# A nanobody against a mannitol phosphotransferase component

A tyrosine sat in a loop at one side of the binding site, next to a hydrophobic patch formed by that loop and a nearby helix. The site belonged to the mannitol-specific phosphotransferase enzyme IIA component from Bacillota, and the binder was a nanobody of 122 residues. Every structure and binding effect described here was computed, not measured.

Target sequence: MAFFRKKKQKEDPKNRILDVKNIRTGCRAADSDEAIMSVGHMLLDAGYIDEGYIQGMLNRDHSLTTYIGNDIAIPHGEYEVKDCVKQTGLAIQIYPEGIPWASGRVRVVIGIAATTDEHVTILQNIAEKLGDMDVVEQVVQGSPEFIHSVMTGDAA

Starting binder: QVQLVESGGGLVQPGGSLRLSCAASGFTFPIYIMGWYRQAPGKQRELVARFFLRRIKNYADSVKGRFTISGDNAKNTVYLQMNSLKPEDTAVYYCNAIVDVSPDFPRDYEYWGQGTQVTVSS

Co-folded model of the target and the binder:
């Protein structure tokens, strides 16, 4: 009974930084600031950041939008709050009705807490996995488990 | 030492095509976003197209279906293919590059080229 859990495959870094419990669907927000605060609180509750990081995420988006296209935003903290990162990790929130954000609409909000070593790899993975708008549509309609599988390279 | 150099502008008839290129040199940090903005006389500079990590593309509504941004992975170069050009596309076109070095580096850096003139006139 006791050891189902077994063995664990060699951990892909993408699996280590995104836990399915940090993926939330059915979210609503009136604007980008509300969404940034909401996803920032998920990072905080997950133990990835200290609270001061959230204001840094707002400041970063205000200085140059974190909307990257394909209905995606990648809010993350500015340099001044780098010491607020406790552990690299992501939180994902899906907004089916969309949020006005800079010059576009966002339905996929990916909050990033990361050190420099991992930041570039995270951005590259987001671009790779969500570069196709058809995939973004599937993600918006998907379960947290499906979204996790897309972002980590596993098929659902 | 850091430079963005645009080329490919010129005079073209309505309905014609041009291909702009922007070559980036001297950058010691990764460039996350490259893009094109334009400014017509008496108007504010506006986004035309931008390219996140050479995979995720944004276009202004006024150019969708007519303009295509692309990149050369072997070089820090982006292109703007402009088809079905209209007189209202007449502007100086500027290349833009953003190096996003957060969280361990000073603030994001935005760089601009000097611009290349595009004139659409019969």
């Amino acid at each position: 009974m006791a050891f189902f859990r077994k063995k664990k495959q060699k951990e892909d870094p993408k699996n280590r930084i995104l836990d399915v419990k940090n993926i939330r669907t059915g979210c609503r927000a009136a604007d980008s600031d509300e969404a940034i605060m909401s996803v920032g609180h998920m990072l905080l509750d997950a133990g990835y950041i200290d609270e001061g990081y959230i204001q840094g995420m707002l400041n970063r988006d205000h200085s140059l939008t974190t909307y990257i296209g394909n209905d995606i935003a990648i809010p993350h903290g500015e340099y001044e709050v780098k010491d607020c990162v406790k552990q690299t990790g992501l939180a994902i929130q899906i907004y089916p009705e969309g949020i006005p954000w800079a010059s576009g609409r966002v339905r996929v909000v990916i909050g990033i807490a990361a050190t420099t070593d991992e930041h570039v790899t995270i951005l590259q993975n987001i671009a790779e996995k969500l570069g196709d708008m058809d995939v973004v549509e599937q993600v918006v309609q998907g379960s947290p488990e499906f979204i996790h599988s897309v972002m980590t390279g596993d098929a659902a | 030492q850091v430079q963005l150099v645009e080329s490919g502008g010129g005079l073209v008839q309505p309905g014609g095509s041009l291909r702009l290129s922007c070559a980036a040199s001297g950058f010691t940090f990764p460039i996350y976003i490259m893009g094109w903005y334009r400014q017509a006389p008496g108007k504010q500079r506006e986004l035309v197209a931008r390219f996140f990590l050479r995979r995720i593309k944004n276009y202004a509504d006024s150019v969708k279906g007519r303009f295509t941004i692309s990149g050369d992975n072997a070089k820090n170069t982006v292109y703007l293919q402009m088809n079905s050009l209209k007189p209202e596309d007449t502007a100086v076109y500027y290349c833009n590059a953003i190096v996003d070095v957060s969280p361990d580096f000073p603030r994001d850096y935005e760089y601009w080229g000097q611009g290349t003139q595009v004139t659409v006139s019969s």

Residues are numbered sequentially along each chain, not by an antibody scheme. Each candidate carried edits to the parent, the best binder up to that point, and was compared with it.

In the starting model, the binder's CDR2 loop covered the patch, with F52, L53 and I56 against target residues including I68 and A127. Binder R50 hydrogen-bonded to the backbone of the tyrosine, target Y67, while CDR3 reached toward target R60 and H119.

## The tyrosine loop and the CDR3 contacts

The first candidate combined N58D, D104N and D108E. Binder N58 had rested on target Y67 and G69, D104 had grazed target Y79, K82, T115 and T116, and D108 had formed a salt bridge with target R60. Together, these edits improved predicted binding, and the candidate became the parent.

D58 kept the contact with G69, N104 only brushed T115, and E108 lost the salt bridge. Elsewhere, binder I56 reached target L130, and binder Y109 met target R60 and S63. Those gains may have outweighed the losses, but no single edit could be credited.

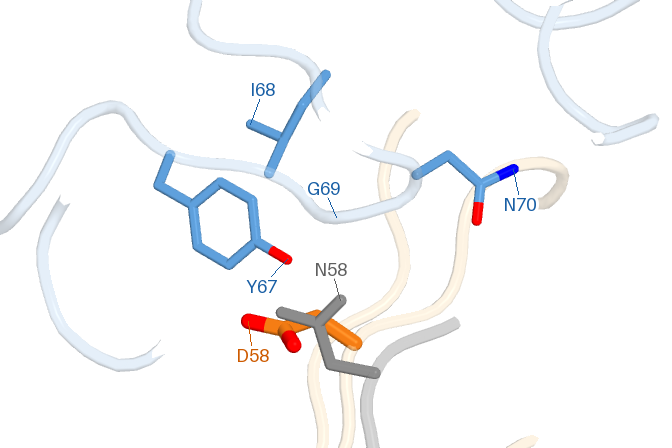
N58D beside target Y67, I68, G69 and N70, with the old side chain gray, the new one orange and target residues blue. Only one of the repeated predictions is pictured each time, with dashes for its possible hydrogen bonds; some don't hold up in repeat predictions, and the text doesn't count them.

Next came I56Y, D58K and F105I. Binder I56 had nestled against target I68, G69, N70, A127 and L130, D58 had touched target G69, and F105 had skimmed target Y79. The computed verdict was greatly reduced binding, with no reliable pose. A tyrosine may have been too bulky for the space around I56, although the other edits could have contributed.

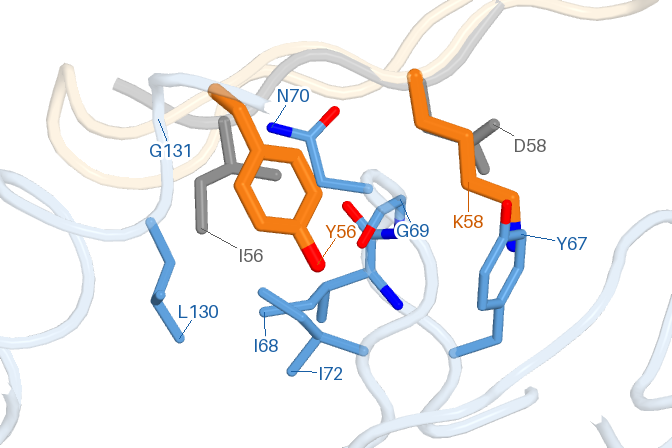
I56Y and D58K laid onto the parent's pose, near target Y67 to N70, I72, L130 and G131.

D58H was examined alone, replacing the aspartate that lay on target G69. Predicted binding was essentially unaffected, so the parent stayed. The pose shifted, and H58 hydrogen-bonded to target Y67 and S103, while binder I56 lost target A127. Gains and losses perhaps cancelled, and the negative charge at 58 appeared dispensable.

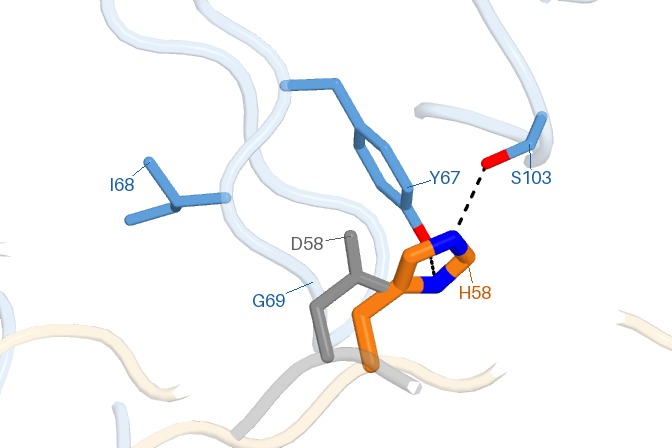
D58H with target Y67, I68, G69 and S103.

Another candidate carried D58N, E108D and Y109E. In the parent, D58 touched target G69, E108 had no stable partner, and Y109 contacted target R60 and S63. The modelled strength of binding persisted at about the same level, and the edits were not kept. In a shifted pose, N58 hydrogen-bonded to Y67 and D108 restored the R60 salt bridge, but E109 had no lasting contact. The binder seemed to have traded one way of engaging R60 for another.

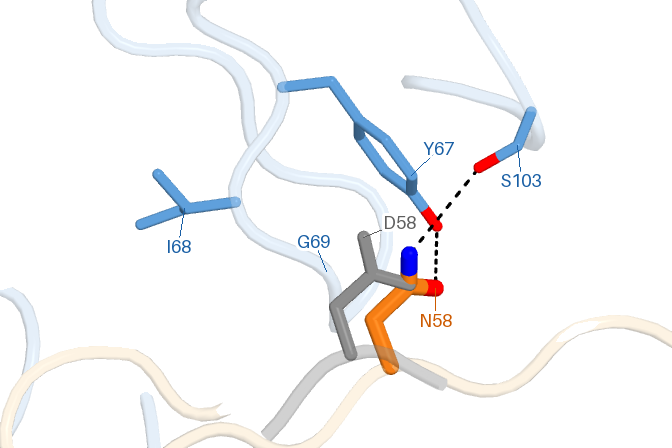
D58N with target Y67, I68, G69 and S103.

## The hydrophobic patch and its surroundings

F52I replaced an aromatic ring that lay across target I68, I74 and A127. This edit weakened predicted affinity and was dropped. Of those partners, I52 retained only I68. Isoleucine is also hydrophobic, so the loss probably reflected shape: the shorter, branched side chain could not span the patch.

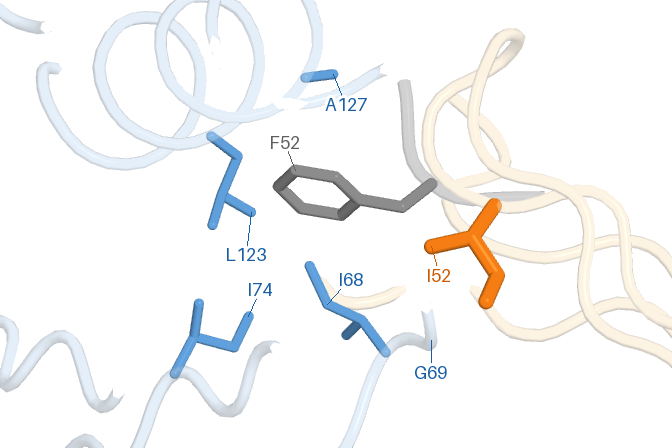
F52I with target I68, G69, I74, L123 and A127.

R54L changed a CDR2 arginine that had no consistent contact with the target. When introduced into the parent, it improved predicted binding and was carried forward.

L54 made no lasting contact either, but the pose moved. Binder F52 exchanged target I74 for L123, I56 exchanged target L130 for G131, and D58 gained target Y67. The contacts did not clearly explain the improvement, which may have come indirectly from altered charge or loop conformation.

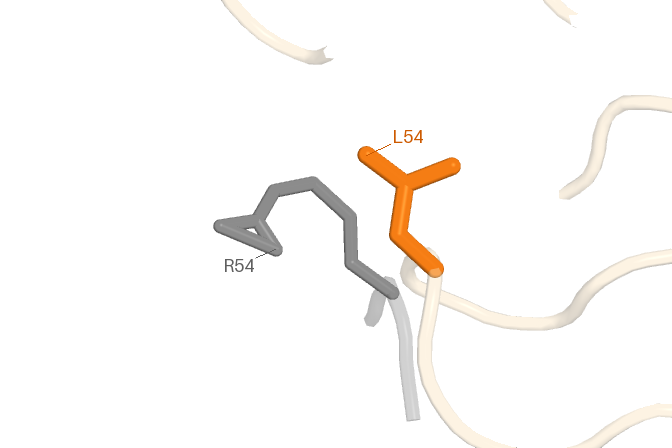
R54L, with no target residue close enough to be drawn.

D58Y was then paired with P103L. Binder D58 had lain against target Y67 and G69, and binder P103 had barely reached target T116. The predicted verdict was sharply reduced binding. Y58 met Y67 and hydrogen-bonded to target S103, whereas binder L103 found no stable partner. Losing the proline's rigidity may have disturbed CDR3, or the tyrosine may have been too large, but the two effects were not separated.

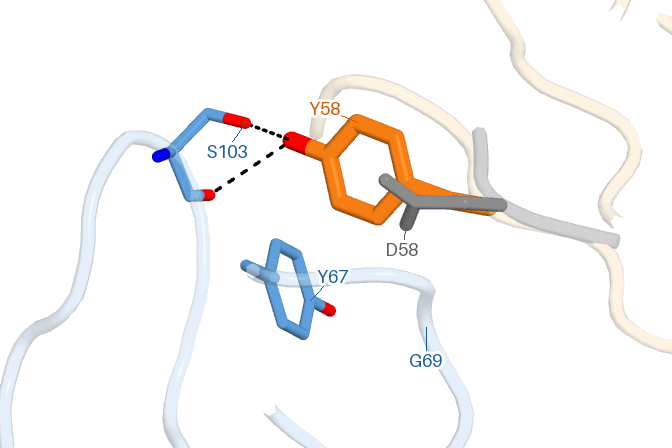
D58Y with target Y67, G69 and S103.

## Where CDR2 and CDR3 met the target

F52E, S102T and E108D were examined together. Binder F52 had covered target I68, L123 and A127, and S102 had touched target Y79 while forming a backbone hydrogen bond with target T116. E108, in the parent's shifted pose, had a salt bridge to target R60 and a hydrogen bond to target H76.

Predicted binding was greatly diminished, and no dependable pose emerged. Placing a charge on the hydrophobic patch was the likeliest cause, since D108 had been tolerated earlier, although T102 was never tested alone.

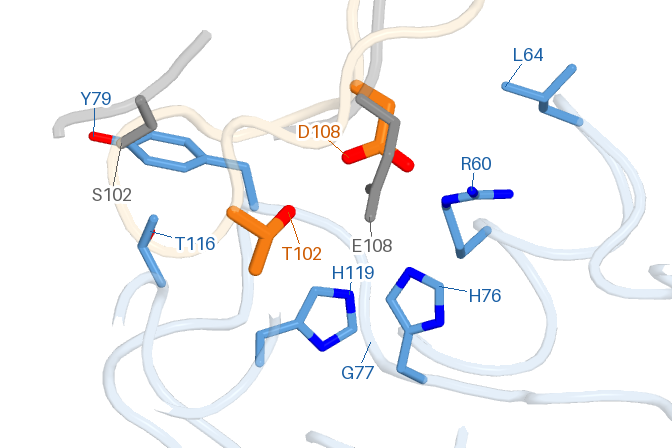
S102T and E108D laid onto the parent's pose, near target R60, L64, H76, G77, Y79, T116 and H119.

The next edits were L53V, D100N and R107E. Binder L53 had lain along the target helix at L123, Q124 and A127, D100 had grazed target T116, and R107 had leaned on target Y79. The computed strength of binding shrank drastically, and the binder could not be placed with confidence. Valine may have fallen short of the helix, or the charge reversal at 107 may have been unfavorable near target E78 and E80.

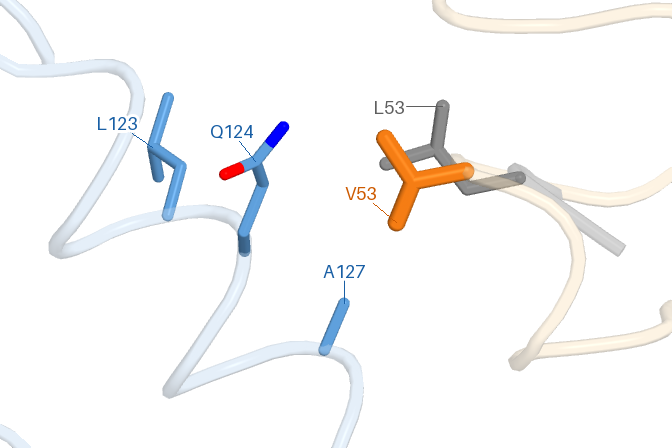
L53V with target L123, Q124 and A127.

S102M replaced the small CDR3 residue that contacted target Y79 and T116. It weakened predicted affinity, and the parent was retained. M102 lost both partners and merely brushed target D117, suggesting that the long side chain did not fit where serine had.

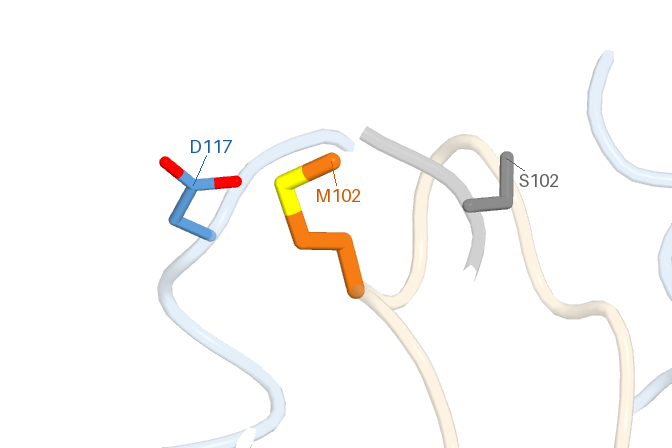
S102M near target D117, with the parent laid onto the new pose.

## The rim of the interface

I56L, D58V and R107N made up the following candidate. Binder I56 had touched target I68, G69, N70 and G131, D58 had touched target Y67 and G69, and R107 had rested on target Y79. These edits severely impaired predicted binding. L56 gained target A127 but lost G69 and G131, V58 kept only Y67, and N107 still met Y79. A poorer fit around G69 was one possible reason, though the modest contact changes hardly explained so large a drop.

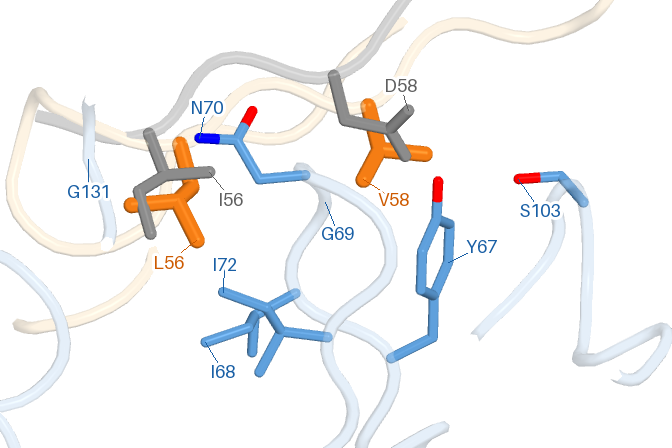
I56L and D58V with target Y67 to N70, I72, S103 and G131.

D58T altered only the residue lying on target Y67 and G69. The modelled verdict was roughly unchanged binding, and the edit was set aside. T58 only skimmed target Y67, I68, G69 and S103, which suggested that close packing here mattered little.

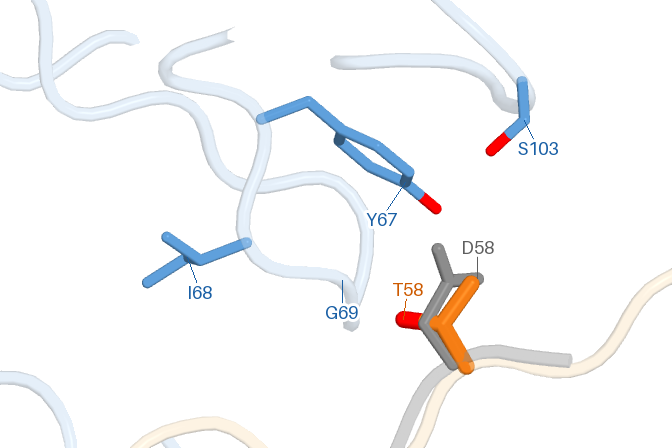
D58T with target Y67, I68, G69 and S103.

R55Y was examined at a position that touched target A127. Predicted binding was diminished, so arginine stayed. Y55 contacted both A127 and target E128 in a shifted pose, and binder I56 traded target G131 for L130. A flexible, positive side chain may have suited this acidic edge better than a rigid ring, although R55 had shown no salt bridge.

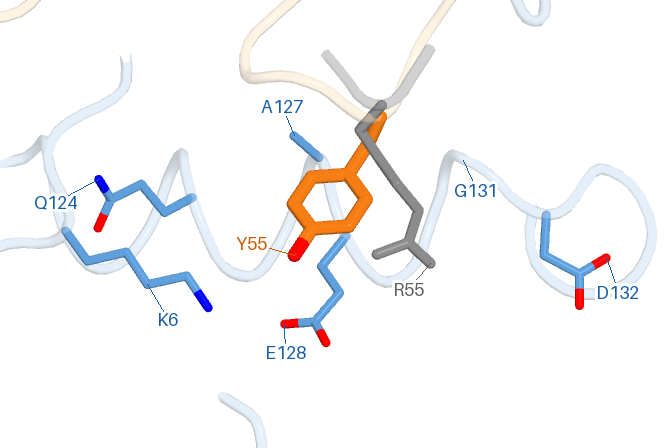
R55Y with target K6, Q124, A127, E128, G131 and D132.

For D58L, which again replaced the aspartate beside target Y67 and G69, the computed strength of binding held about steady, and the parent remained. L58 kept both contacts, and binder F52 regained target I74. Even a nonpolar side chain was evidently acceptable here.

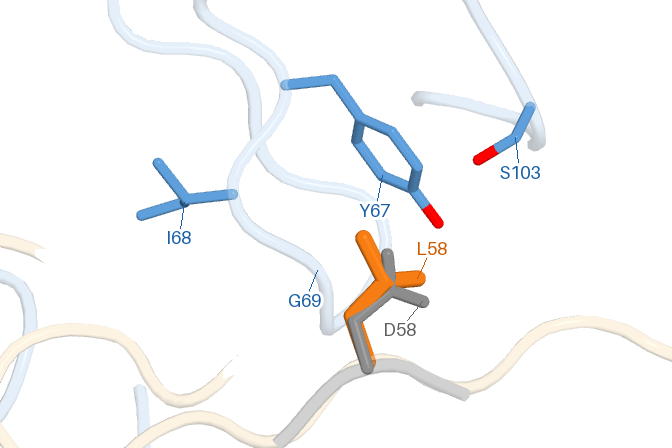
D58L with target Y67, I68, G69 and S103.

P30S in CDR1 was combined with Y109E in CDR3. Neither old residue had a stable contact in the parent. The pair improved predicted affinity, and both edits were kept.

S30 just brushed target F3, and E109 grazed target L64. Elsewhere, binder F52 regained target I74, N104 formed a backbone hydrogen bond with target T116, and E110 settled against L64, while L53 lost target Q124. The benefit was plausibly indirect, through better seating of the loops, and neither edit was isolated.

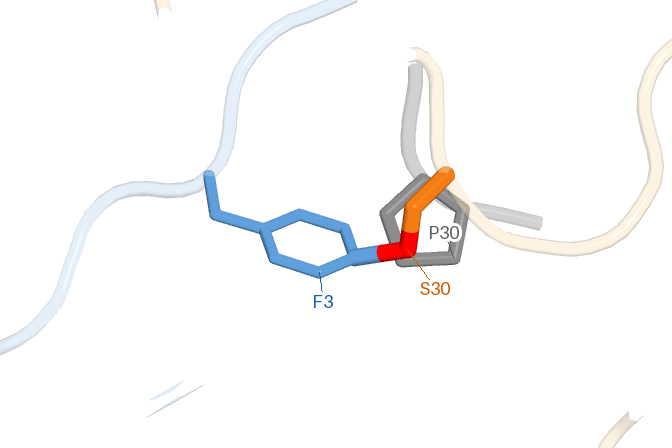
P30S near target F3.

## What the target wanted from a binder

That last candidate was the best overall, carrying P30S, R54L, N58D, D104N, D108E and Y109E. Its predicted binding was far better than the starting binder's, and its interface was modelled with confidence.

Final binder: QVQLVESGGGLVQPGGSLRLSCAASGFTFSIYIMGWYRQAPGKQRELVARFFLLRIKDYADSVKGRFTISGDNAKNTVYLQMNSLKPEDTAVYYCNAIVDVSPNFPREEEYWGQGTQVTVSS

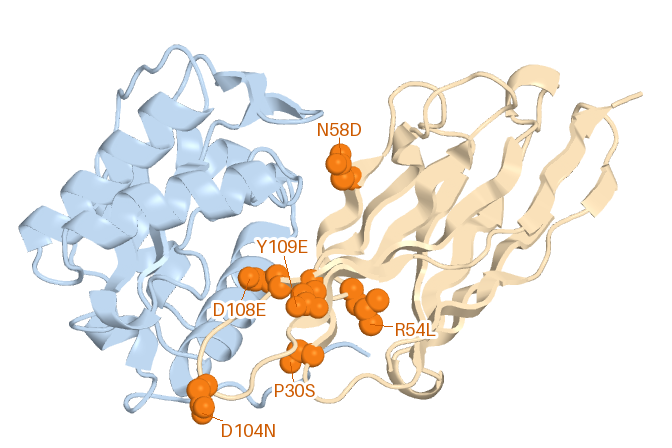
The final complex, with the target pale blue, the binder pale orange and side chains that differ from the start as orange spheres.

The predictions favored a broad aromatic side chain at binder position 52, spanning target I68, I74, L123 and A127. Beside it, they favored keeping L53 and I56, although these were changed only alongside other edits. Leucine was preferred to arginine at binder position 54, and arginine to tyrosine at 55. Position 58 accepted aspartate, histidine, threonine or leucine about equally.

In CDR3, the predictions favored a small serine at 102 near target Y79. The best model also had backbone hydrogen bonds from binder N104 and F105 to target T116, and the acidic E108 facing target R60 and H76. Binder R50 still held the backbone of target Y67, a contact no edit tested.

The predictions argued against a smaller side chain at binder position 52 and a long one at 102. With less certainty, they also discouraged a charge at 52 and the replacement of binder I56, P103 or R107.